Target, a DUF2622 domain-containing protein from Winslowiella: MANFTVRIELNQATYDDLERLHDLLLAAGYSNLIEDISGTRFYLPLKEYVLASNSSAQQVLKQVERIAASVRPDPKILVTEAVSRCWLLAER

Starting nanobody, numbered sequentially along the chain: QVQLVESGGGLAKPGGSLRLSCVATGTSIRLYILGWYRQAPGKDRELVAEIAIFDFTNYADSVKGRFTISRDDAKNAVYLQMSDLKSEDTAVYYCNIRRQTRIGGEYVLYDYWGQGTRVTVSS

The two are predicted to dock like this:
């Protein structure tokens, strides 16, 4: 089980495009919230999502590409397998 | 309201196969993450397999290559094909569906569980 952080940018996206991307990412198990050890949830920065998965980073990249490309062509995507994460973010 | 009914459990010999089914009523499963979990006596419940939109799948390492999760949105059902069964696969298997969504700017988590179906693998 690995923890991934994913950053996604769509070219020339409308507000509706960003809402569709968000809904599809949530439906695929991605979250725009990160949880600390006590269970408190925090909003990630814009364009960032997290996933816990047994998939490889390459598999995560292919999944996110399929989701994002269904909304707008030629998305920019970065997938990072996290060793550790620390943050200063707004509590939900 | 939302109900999940598992079937297909039973007794199998090592190397055998079983197919678990879970039918949901009261909601469409289309945008849910659908999963099978299992709990052996004295152990914590663990993820076996899950499937999301576009048939994206996630498997526990212990079942990769032996188990296949699938879905049929028209029948509102999720399946687990279990092959090459081993004694360590003995457990109660639970169907789960979950969905995080936004309603009026507020995040809501829907999380539903079946009652479980017993799988026993013994020589």
């Amino acid at each position: 089980m690995a923890n991934f952080t994913v950053r996604i940018e769509l070219n020339q996206a409308t507000y509706d495009d960003l809402e569709r991307l968000h809904d599809l990412l949530l439906a695929a198990g991605y979250s725009n919230l990160i949880e600390d050890i006590s269970g408190t949830r925090f909003y990630l920065p814009l364009k960032e999502y997290v996933l816990a998965s047994n998939s490889s980073a390459q598999q995560v990249l292919k999944q996110v590409e399929r989701i994002a490309a269904s909304v707008r062509p030629d998305p920019k995507i970065l997938v990072t397998e996290a060793v550790s994460r620390c943050w200063l973010l707004a509590e939900r | 309201q939302v109900q999940l009914v598992e079937s297909g459990g039973g007794l199998a010999k090592p190397g055998g196969s079983l197919r678990l089914s879970c039918v949901a009523t009261g909601t469409s499963i289309r945008l849910y993450i659908l999963g099978w979990y299992r709990q052996a006596p004295g152990k914590d419940r663990e993820l076996v397999a899950e499937i999301a939109i576009f048939d994206f799948t996630n498997y526990a390492d212990s079942v990769k290559g032996r188990f296949t999760i699938s879905r049929d949105d028209a029948k509102n059902a999720v399946y687990l094909q279990m092959s090459d069964l081993k004694s360590e696969d003995t457990a109660v298997y639970y169907c789960n569906i979950r969905r995080q969504t936004r309603i009026g700017g507020e995040y809501v988590l829907y999380d539903y569980w079946g009652q479980g179906t017993r799988v026993t693998v013994s020589s």

The site spans the target helix carrying His22, Leu24, Ala27 and Ala28, a second helix carrying Gln63, Arg66 and Ile67, and nearby loops and strands. The nanobody's CDR1 sits by Ala27 and Gly29, CDR2 reaches across both helices, and CDR3 lies toward His22, Leu33 and Tyr43. All structures here are predicted, and every outcome is computed from them rather than measured. Mutations always refer to the nanobody, and each mutant is built on the best design so far and compared with it.

Phe56Thr changes a CDR2 ring that packs against the target's Ala28, Gln63, Arg66 and Ile67. Predicted binding is much weaker, and no reliable pose emerges. A small, polar threonine probably cannot bridge the two helices as the ring does.

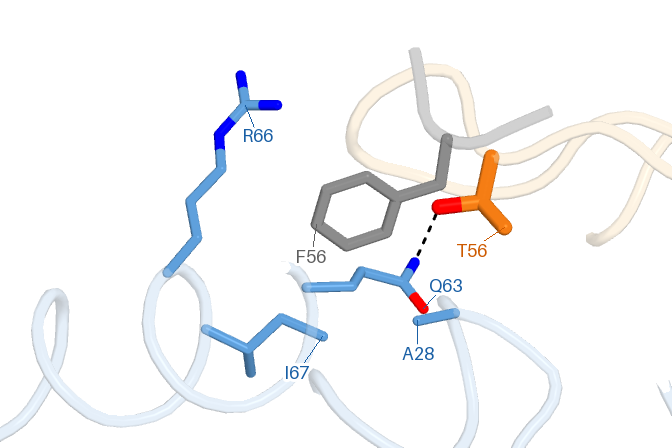
Phe56Thr beside target Ala28, Gln63, Arg66 and Ile67, with the old side chain gray, the new one orange and target residues blue. In every panel, a dashed line is a polar contact in that particular model; the text counts only contacts that most of the models share.

Gln100Lys + Gly104Arg alters CDR3, where Gln100 grazes the target's Leu26, Ser31 and Leu33 and Gly104 has no steady contact. The mutant ranks worse. Its placement is uncertain, so contacts offer no explanation, and neither added positive charge can be singled out.

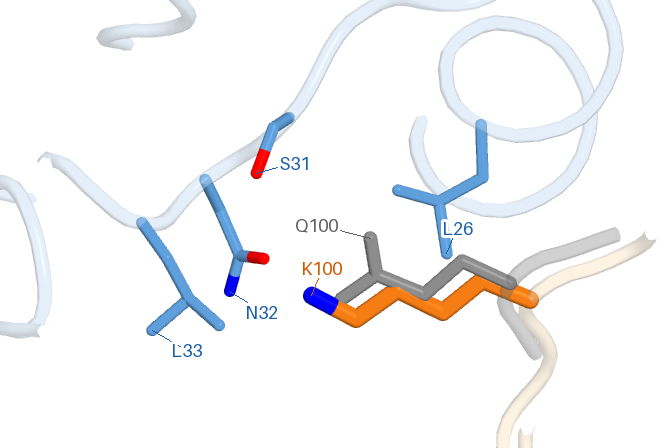
Gln100Lys with target Leu26, Ser31, Asn32 and Leu33.

Ile53Pro + Asn58Leu + Tyr59Asp reworks CDR2. Ile53 rests on the target's Leu24, Ala27 and Ala28, while the Asn58 side chain and Tyr59 backbone hydrogen-bond to target Asn54. This combination comes out far behind in the prediction, without a dependable binding mode. Proline may distort the loop and leucine has no side-chain hydrogen bond to offer, but their effects cannot be separated.

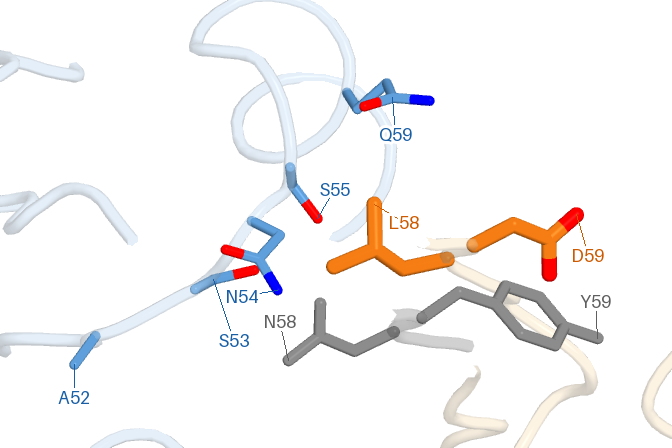
Asn58Leu and Tyr59Asp near target Ala52, Ser53, Asn54, Ser55 and Gln59.

Ile33Leu + Phe56Pro changes the CDR1 residue lying on target Gly29, along with the ring spanning the helices. The modelled interaction gets much weaker, and the docking becomes uncertain. Losing the ring is a plausible cause, given the threonine result, though Leu33 in the nanobody may contribute.

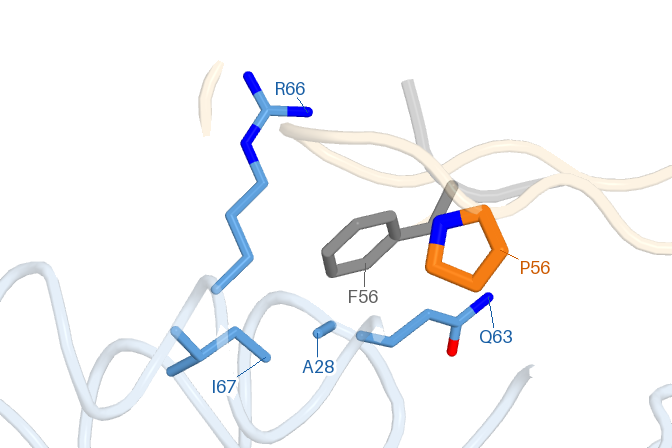
Phe56Pro laid onto the earlier design's pose, with target Ala28, Gln63, Arg66 and Ile67.

Phe56Trp puts a larger aromatic where phenylalanine meets the target's Ala28, Gln63, Arg66 and Ile67. It ranks far worse and cannot be placed with confidence. Aromatic character alone is evidently not enough, which suggests that this spot selects for size and shape.

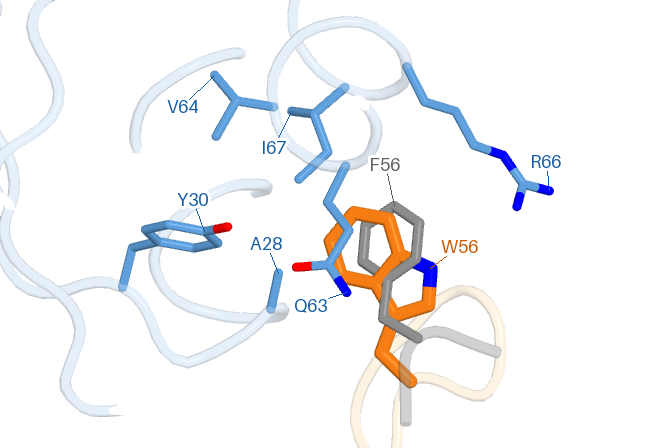
Phe56Trp among target Ala28, Tyr30, Gln63, Val64, Arg66 and Ile67.

In Leu31Ile + Tyr107Arg, the original leucine touches target Ala27, and the tyrosine packs against His22, Leu33 and Tyr43 while hydrogen-bonding to Asn32. Predicted binding falls off sharply, leaving no trustworthy pose. A flexible, charged arginine may replace the ring's packing poorly, although the branching change at 31 could also matter.

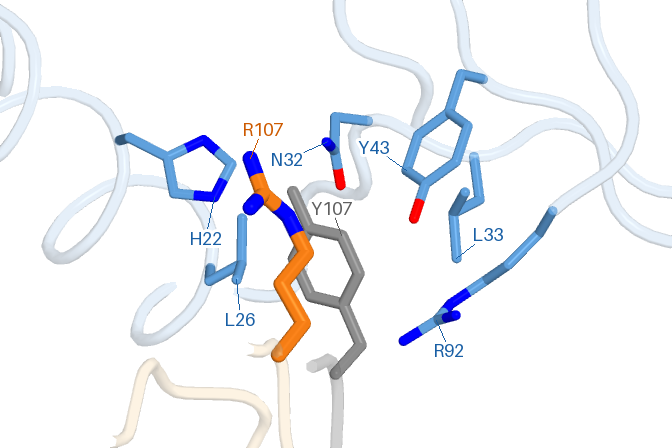
Tyr107Arg with target His22, Leu26, Asn32, Leu33, Tyr43 and Arg92.

Phe56Val + Tyr59Asp replaces the ring between the helices and the residue whose backbone bonds to target Asn54. The pair comes out behind in the prediction, with its orientation unresolved. Valine is hydrophobic but perhaps too short here, and the aspartate's share is unknown.

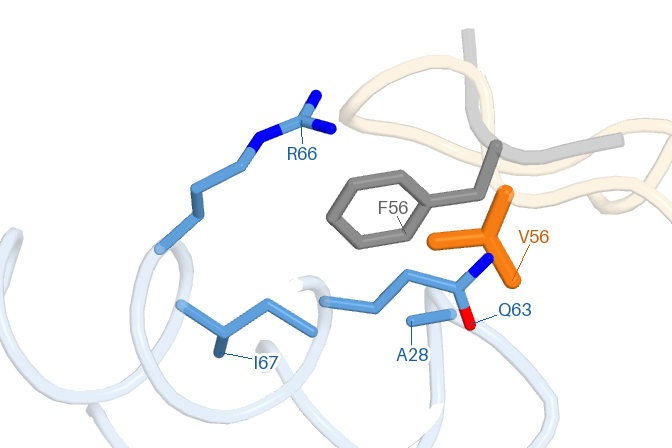
Phe56Val facing target Ala28, Gln63, Arg66 and Ile67.

Ile53Trp enlarges the side chain sitting on the target's Leu24, Ala27 and Ala28. The modelled interaction is much weaker, and no convincing complex forms. Alanines let a partner approach a helix closely, so isoleucine may fit where a bulky indole cannot.

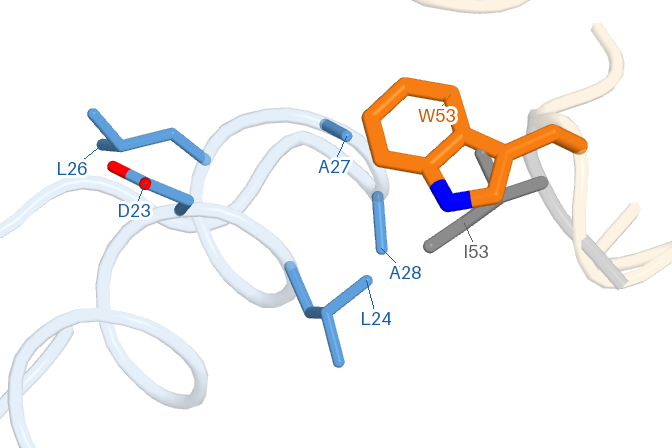
Ile53Trp laid onto the earlier design's pose, with target Asp23, Leu24, Leu26, Ala27 and Ala28.

Phe56Glu puts an acid in place of the ring that contacts the target's Arg66, Ala28, Gln63 and Ile67. This mutant ranks far worse, with no settled pose. Any attraction to the arginine apparently fails to make up for the lost nonpolar packing.

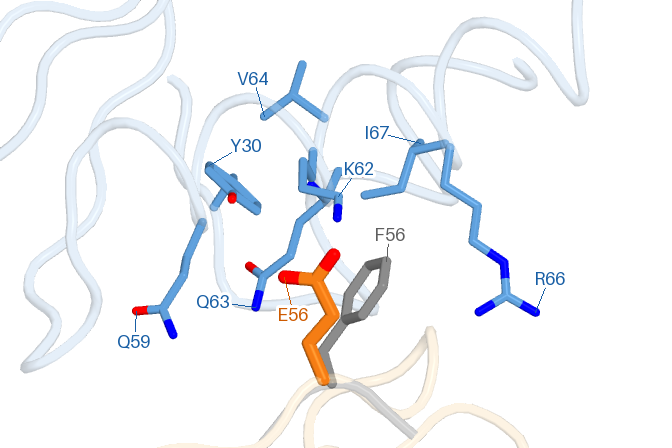
Phe56Glu laid onto the earlier design's pose, with target Tyr30, Gln59, Lys62, Gln63, Val64, Arg66 and Ile67.

Phe54Gln + Arg102Leu + Tyr107Trp involves two loops. Phe54 packs on the target's Arg66 and Ile67 and makes a backbone hydrogen bond to Arg66, Arg102 leans on His22, and Tyr107 contacts His22, Asn32, Leu33 and Tyr43. Predicted binding is much weaker. With the pose in doubt and separate patches disturbed, no single mutation can be blamed.

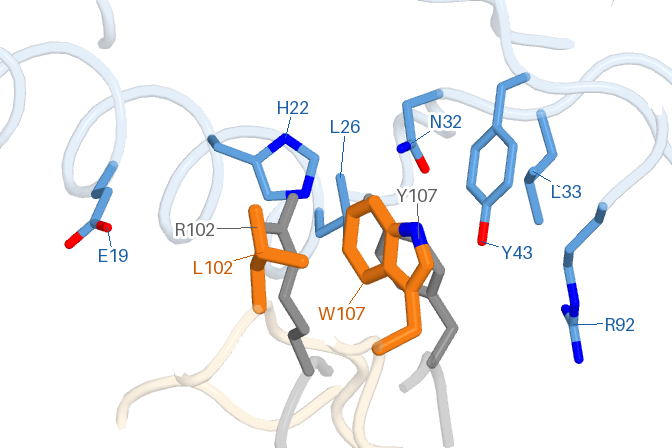
Tyr107Trp and Arg102Leu near target Glu19, His22, Leu26, Asn32, Leu33, Tyr43 and Arg92.

Phe54Asp changes only the ring lying on target Arg66 and Ile67. It finishes far behind in the prediction and has no reliable placement. As at 56, the likely lesson is that this surface favors broad nonpolar contact over an opposite charge.

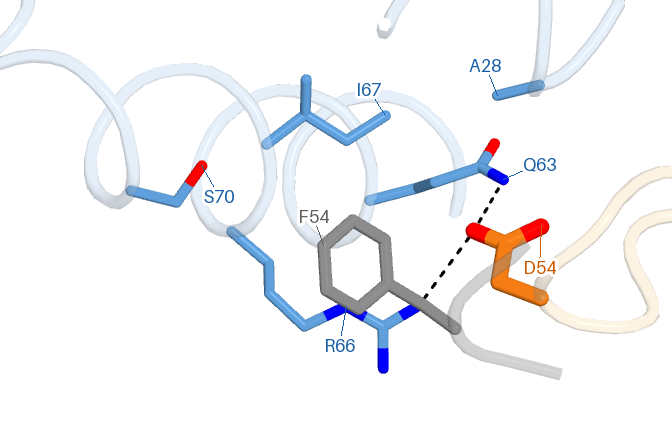
Phe54Asp with target Ala28, Gln63, Arg66, Ile67 and Ser70.

Leu31Met + Gln100Val + Ile103Arg changes the leucine on target Ala27, the glutamine brushing Leu26, Ser31 and Leu33, and a CDR3 isoleucine with no steady partner. Predicted binding is much stronger, and this becomes the best design so far. Met31 still packs on Ala27, Val100 only skims Leu26, and Arg103 has no consistent contact. These contacts do not explain the gain, so the credit belongs to the set.

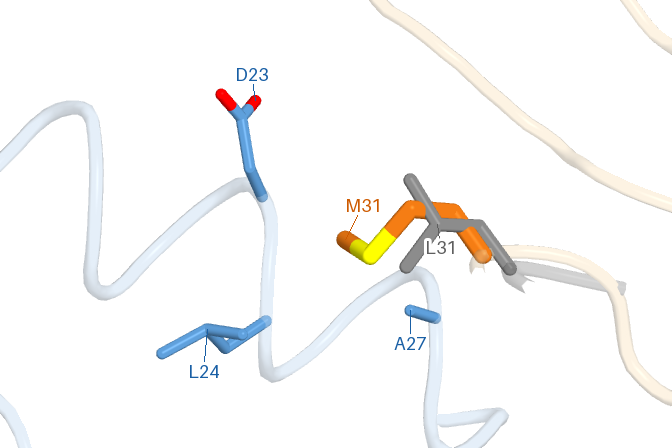
Leu31Met beside target Asp23, Leu24 and Ala27.

Phe54Ile swaps the ring on target Arg66 and Ile67 for a branched hydrocarbon. The mutant ranks far worse, and confidence in the pose is lost. Taken with the aspartate result, this suggests that the ring's flat shape matters as well as its hydrophobicity.

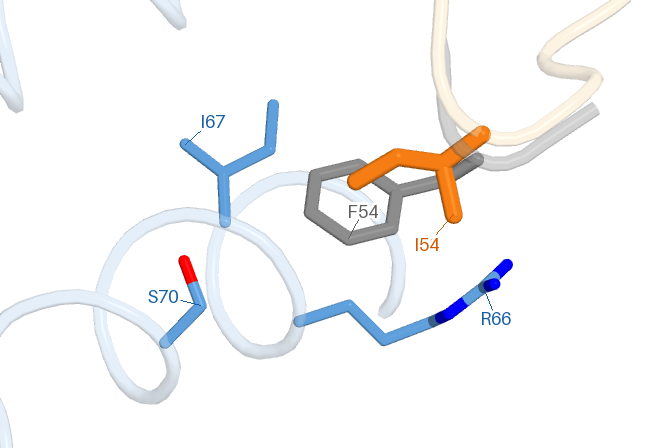
Phe54Ile against target Arg66, Ile67 and Ser70.

Arg102Ser shortens a CDR3 residue that by now only brushes target His22. The modelled interaction gets stronger, and the mutation is kept. Ser102 packs on His22, and the Gly105 backbone gains a hydrogen bond to target Tyr43. The nanobody's Tyr107 gives up its packing and hydrogen bond with His22 and picks up packing on target Leu33. The smaller residue may let the loop settle more closely.

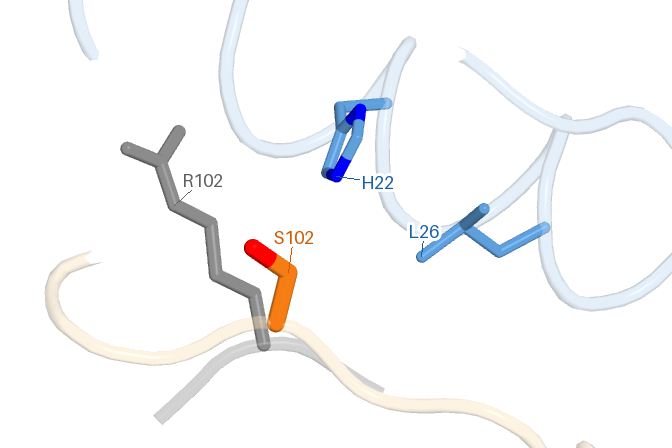
Arg102Ser with target His22 and Leu26.

Gly105Ser + Leu109Glu changes the glycine bonded to target Tyr43 and a CDR3 leucine with no lasting contact. The pair comes out ahead in the prediction, and both mutations carry forward. Ser105 loses that bond and barely reaches Tyr43, but Glu109 forms a salt bridge with target Arg41, and the Ser102 backbone gains a hydrogen bond to His22. The charge pair is a plausible contributor, though neither mutation is tested alone.

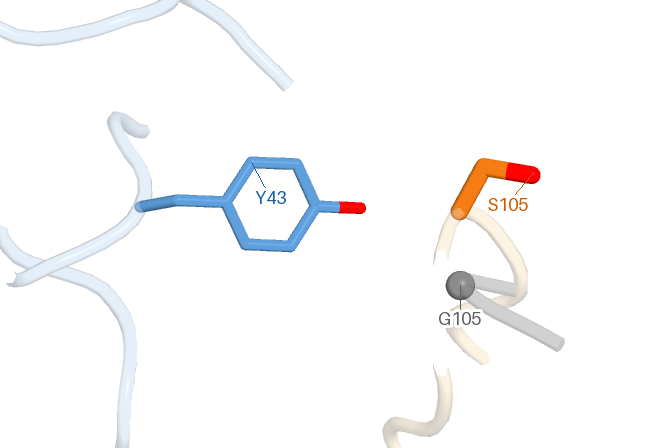
Gly105Ser next to target Tyr43.

Phe56His + Ser102Leu replaces the ring on the target's Ala28, Gln63, Arg66 and Ile67, plus a serine now hydrogen-bonded to Asn32 and, through its backbone, to His22. Predicted binding is far weaker, with no dependable pose. Histidine is smaller and more polar than phenylalanine, and leucine is bulkier than serine and lacks its hydroxyl, so either could be responsible.

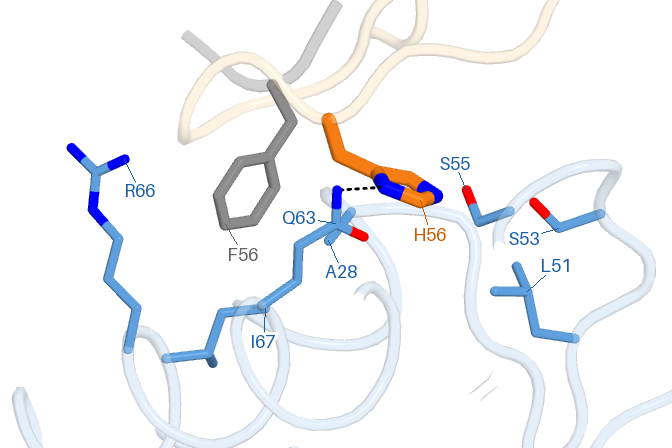
Phe56His among target Ala28, Leu51, Ser53, Ser55, Gln63, Arg66 and Ile67.

Phe54Val + Tyr107Phe trims two aromatics. At this stage Phe54 covers the target's Arg66, Ile67 and Ser70, while Tyr107 packs on Leu33, Arg41 and Arg92 and hydrogen-bonds to Arg41. The mutant ranks far worse. Val54 merely grazes Arg66, and Phe107 keeps Leu33 and Arg92 but loses Arg41, although the nanobody's Ala52 gains packing on target Ala28. Both losses may count, and the one at 54 fits the earlier results there.

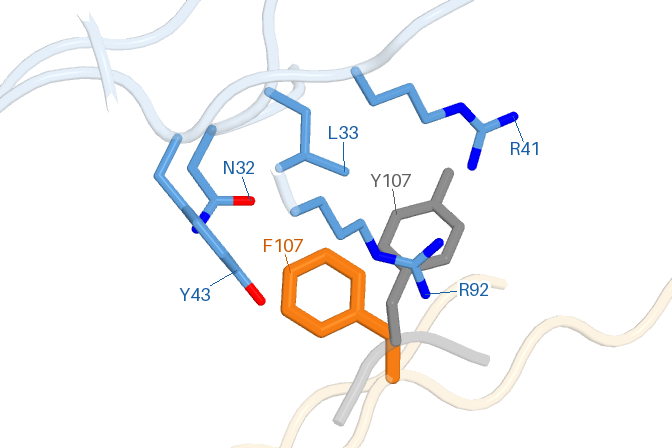
Tyr107Phe with target Asn32, Leu33, Arg41, Tyr43 and Arg92.

The best design overall carries Leu31Met + Gln100Val + Arg102Ser + Ile103Arg + Gly105Ser + Leu109Glu. It ranks far better than the start, and its predicted interface is confident.

Final sequence: QVQLVESGGGLAKPGGSLRLSCVATGTSIRMYILGWYRQAPGKDRELVAEIAIFDFTNYADSVKGRFTISRDDAKNAVYLQMSDLKSEDTAVYYCNIRRVTSRGSEYVEYDYWGQGTRVTVSS

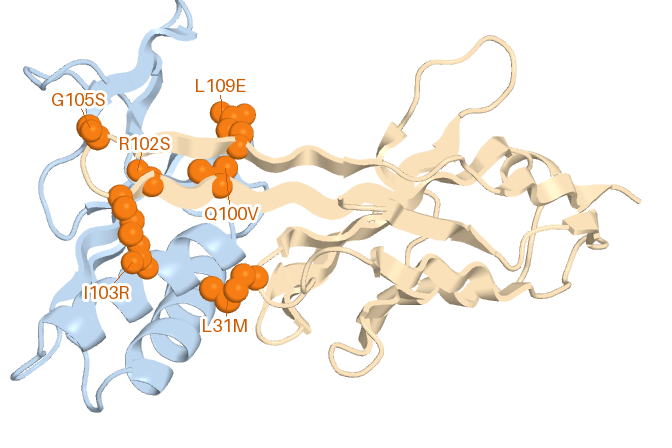
The final complex, with the target pale blue, the nanobody pale orange and side chains that differ from the start as orange spheres.

For this target, the predictions favor an intact hydrophobic CDR2: Ile53 on the target's Leu24, Ala27 and Ala28, Phe54 on Arg66, Ile67 and Ser70, and Phe56 between the helices. Every mutant altering these positions ranks worse, so avoid tryptophan at 53 or 56, smaller replacements for either phenylalanine, and acids in their place near Arg66. Alongside them, the flexible Met31 lies on the target's Asp23, Leu24 and Ala27 in the final model.

In CDR3, the predictions favor a small, polar serine at 102 beside target His22 and Asn32, and a tyrosine at 107 that packs on Leu33, Arg41 and Arg92 and hydrogen-bonds to Arg41, though 107 is never changed alone. Complementary charges appear to belong in this loop: the final model pairs Arg103 with target Glu19 and Asp23, and Glu109 with Arg41, each introduced alongside other mutations. The nanobody's Arg30 remains close to target Arg20, a possible repulsion whose cost is untested.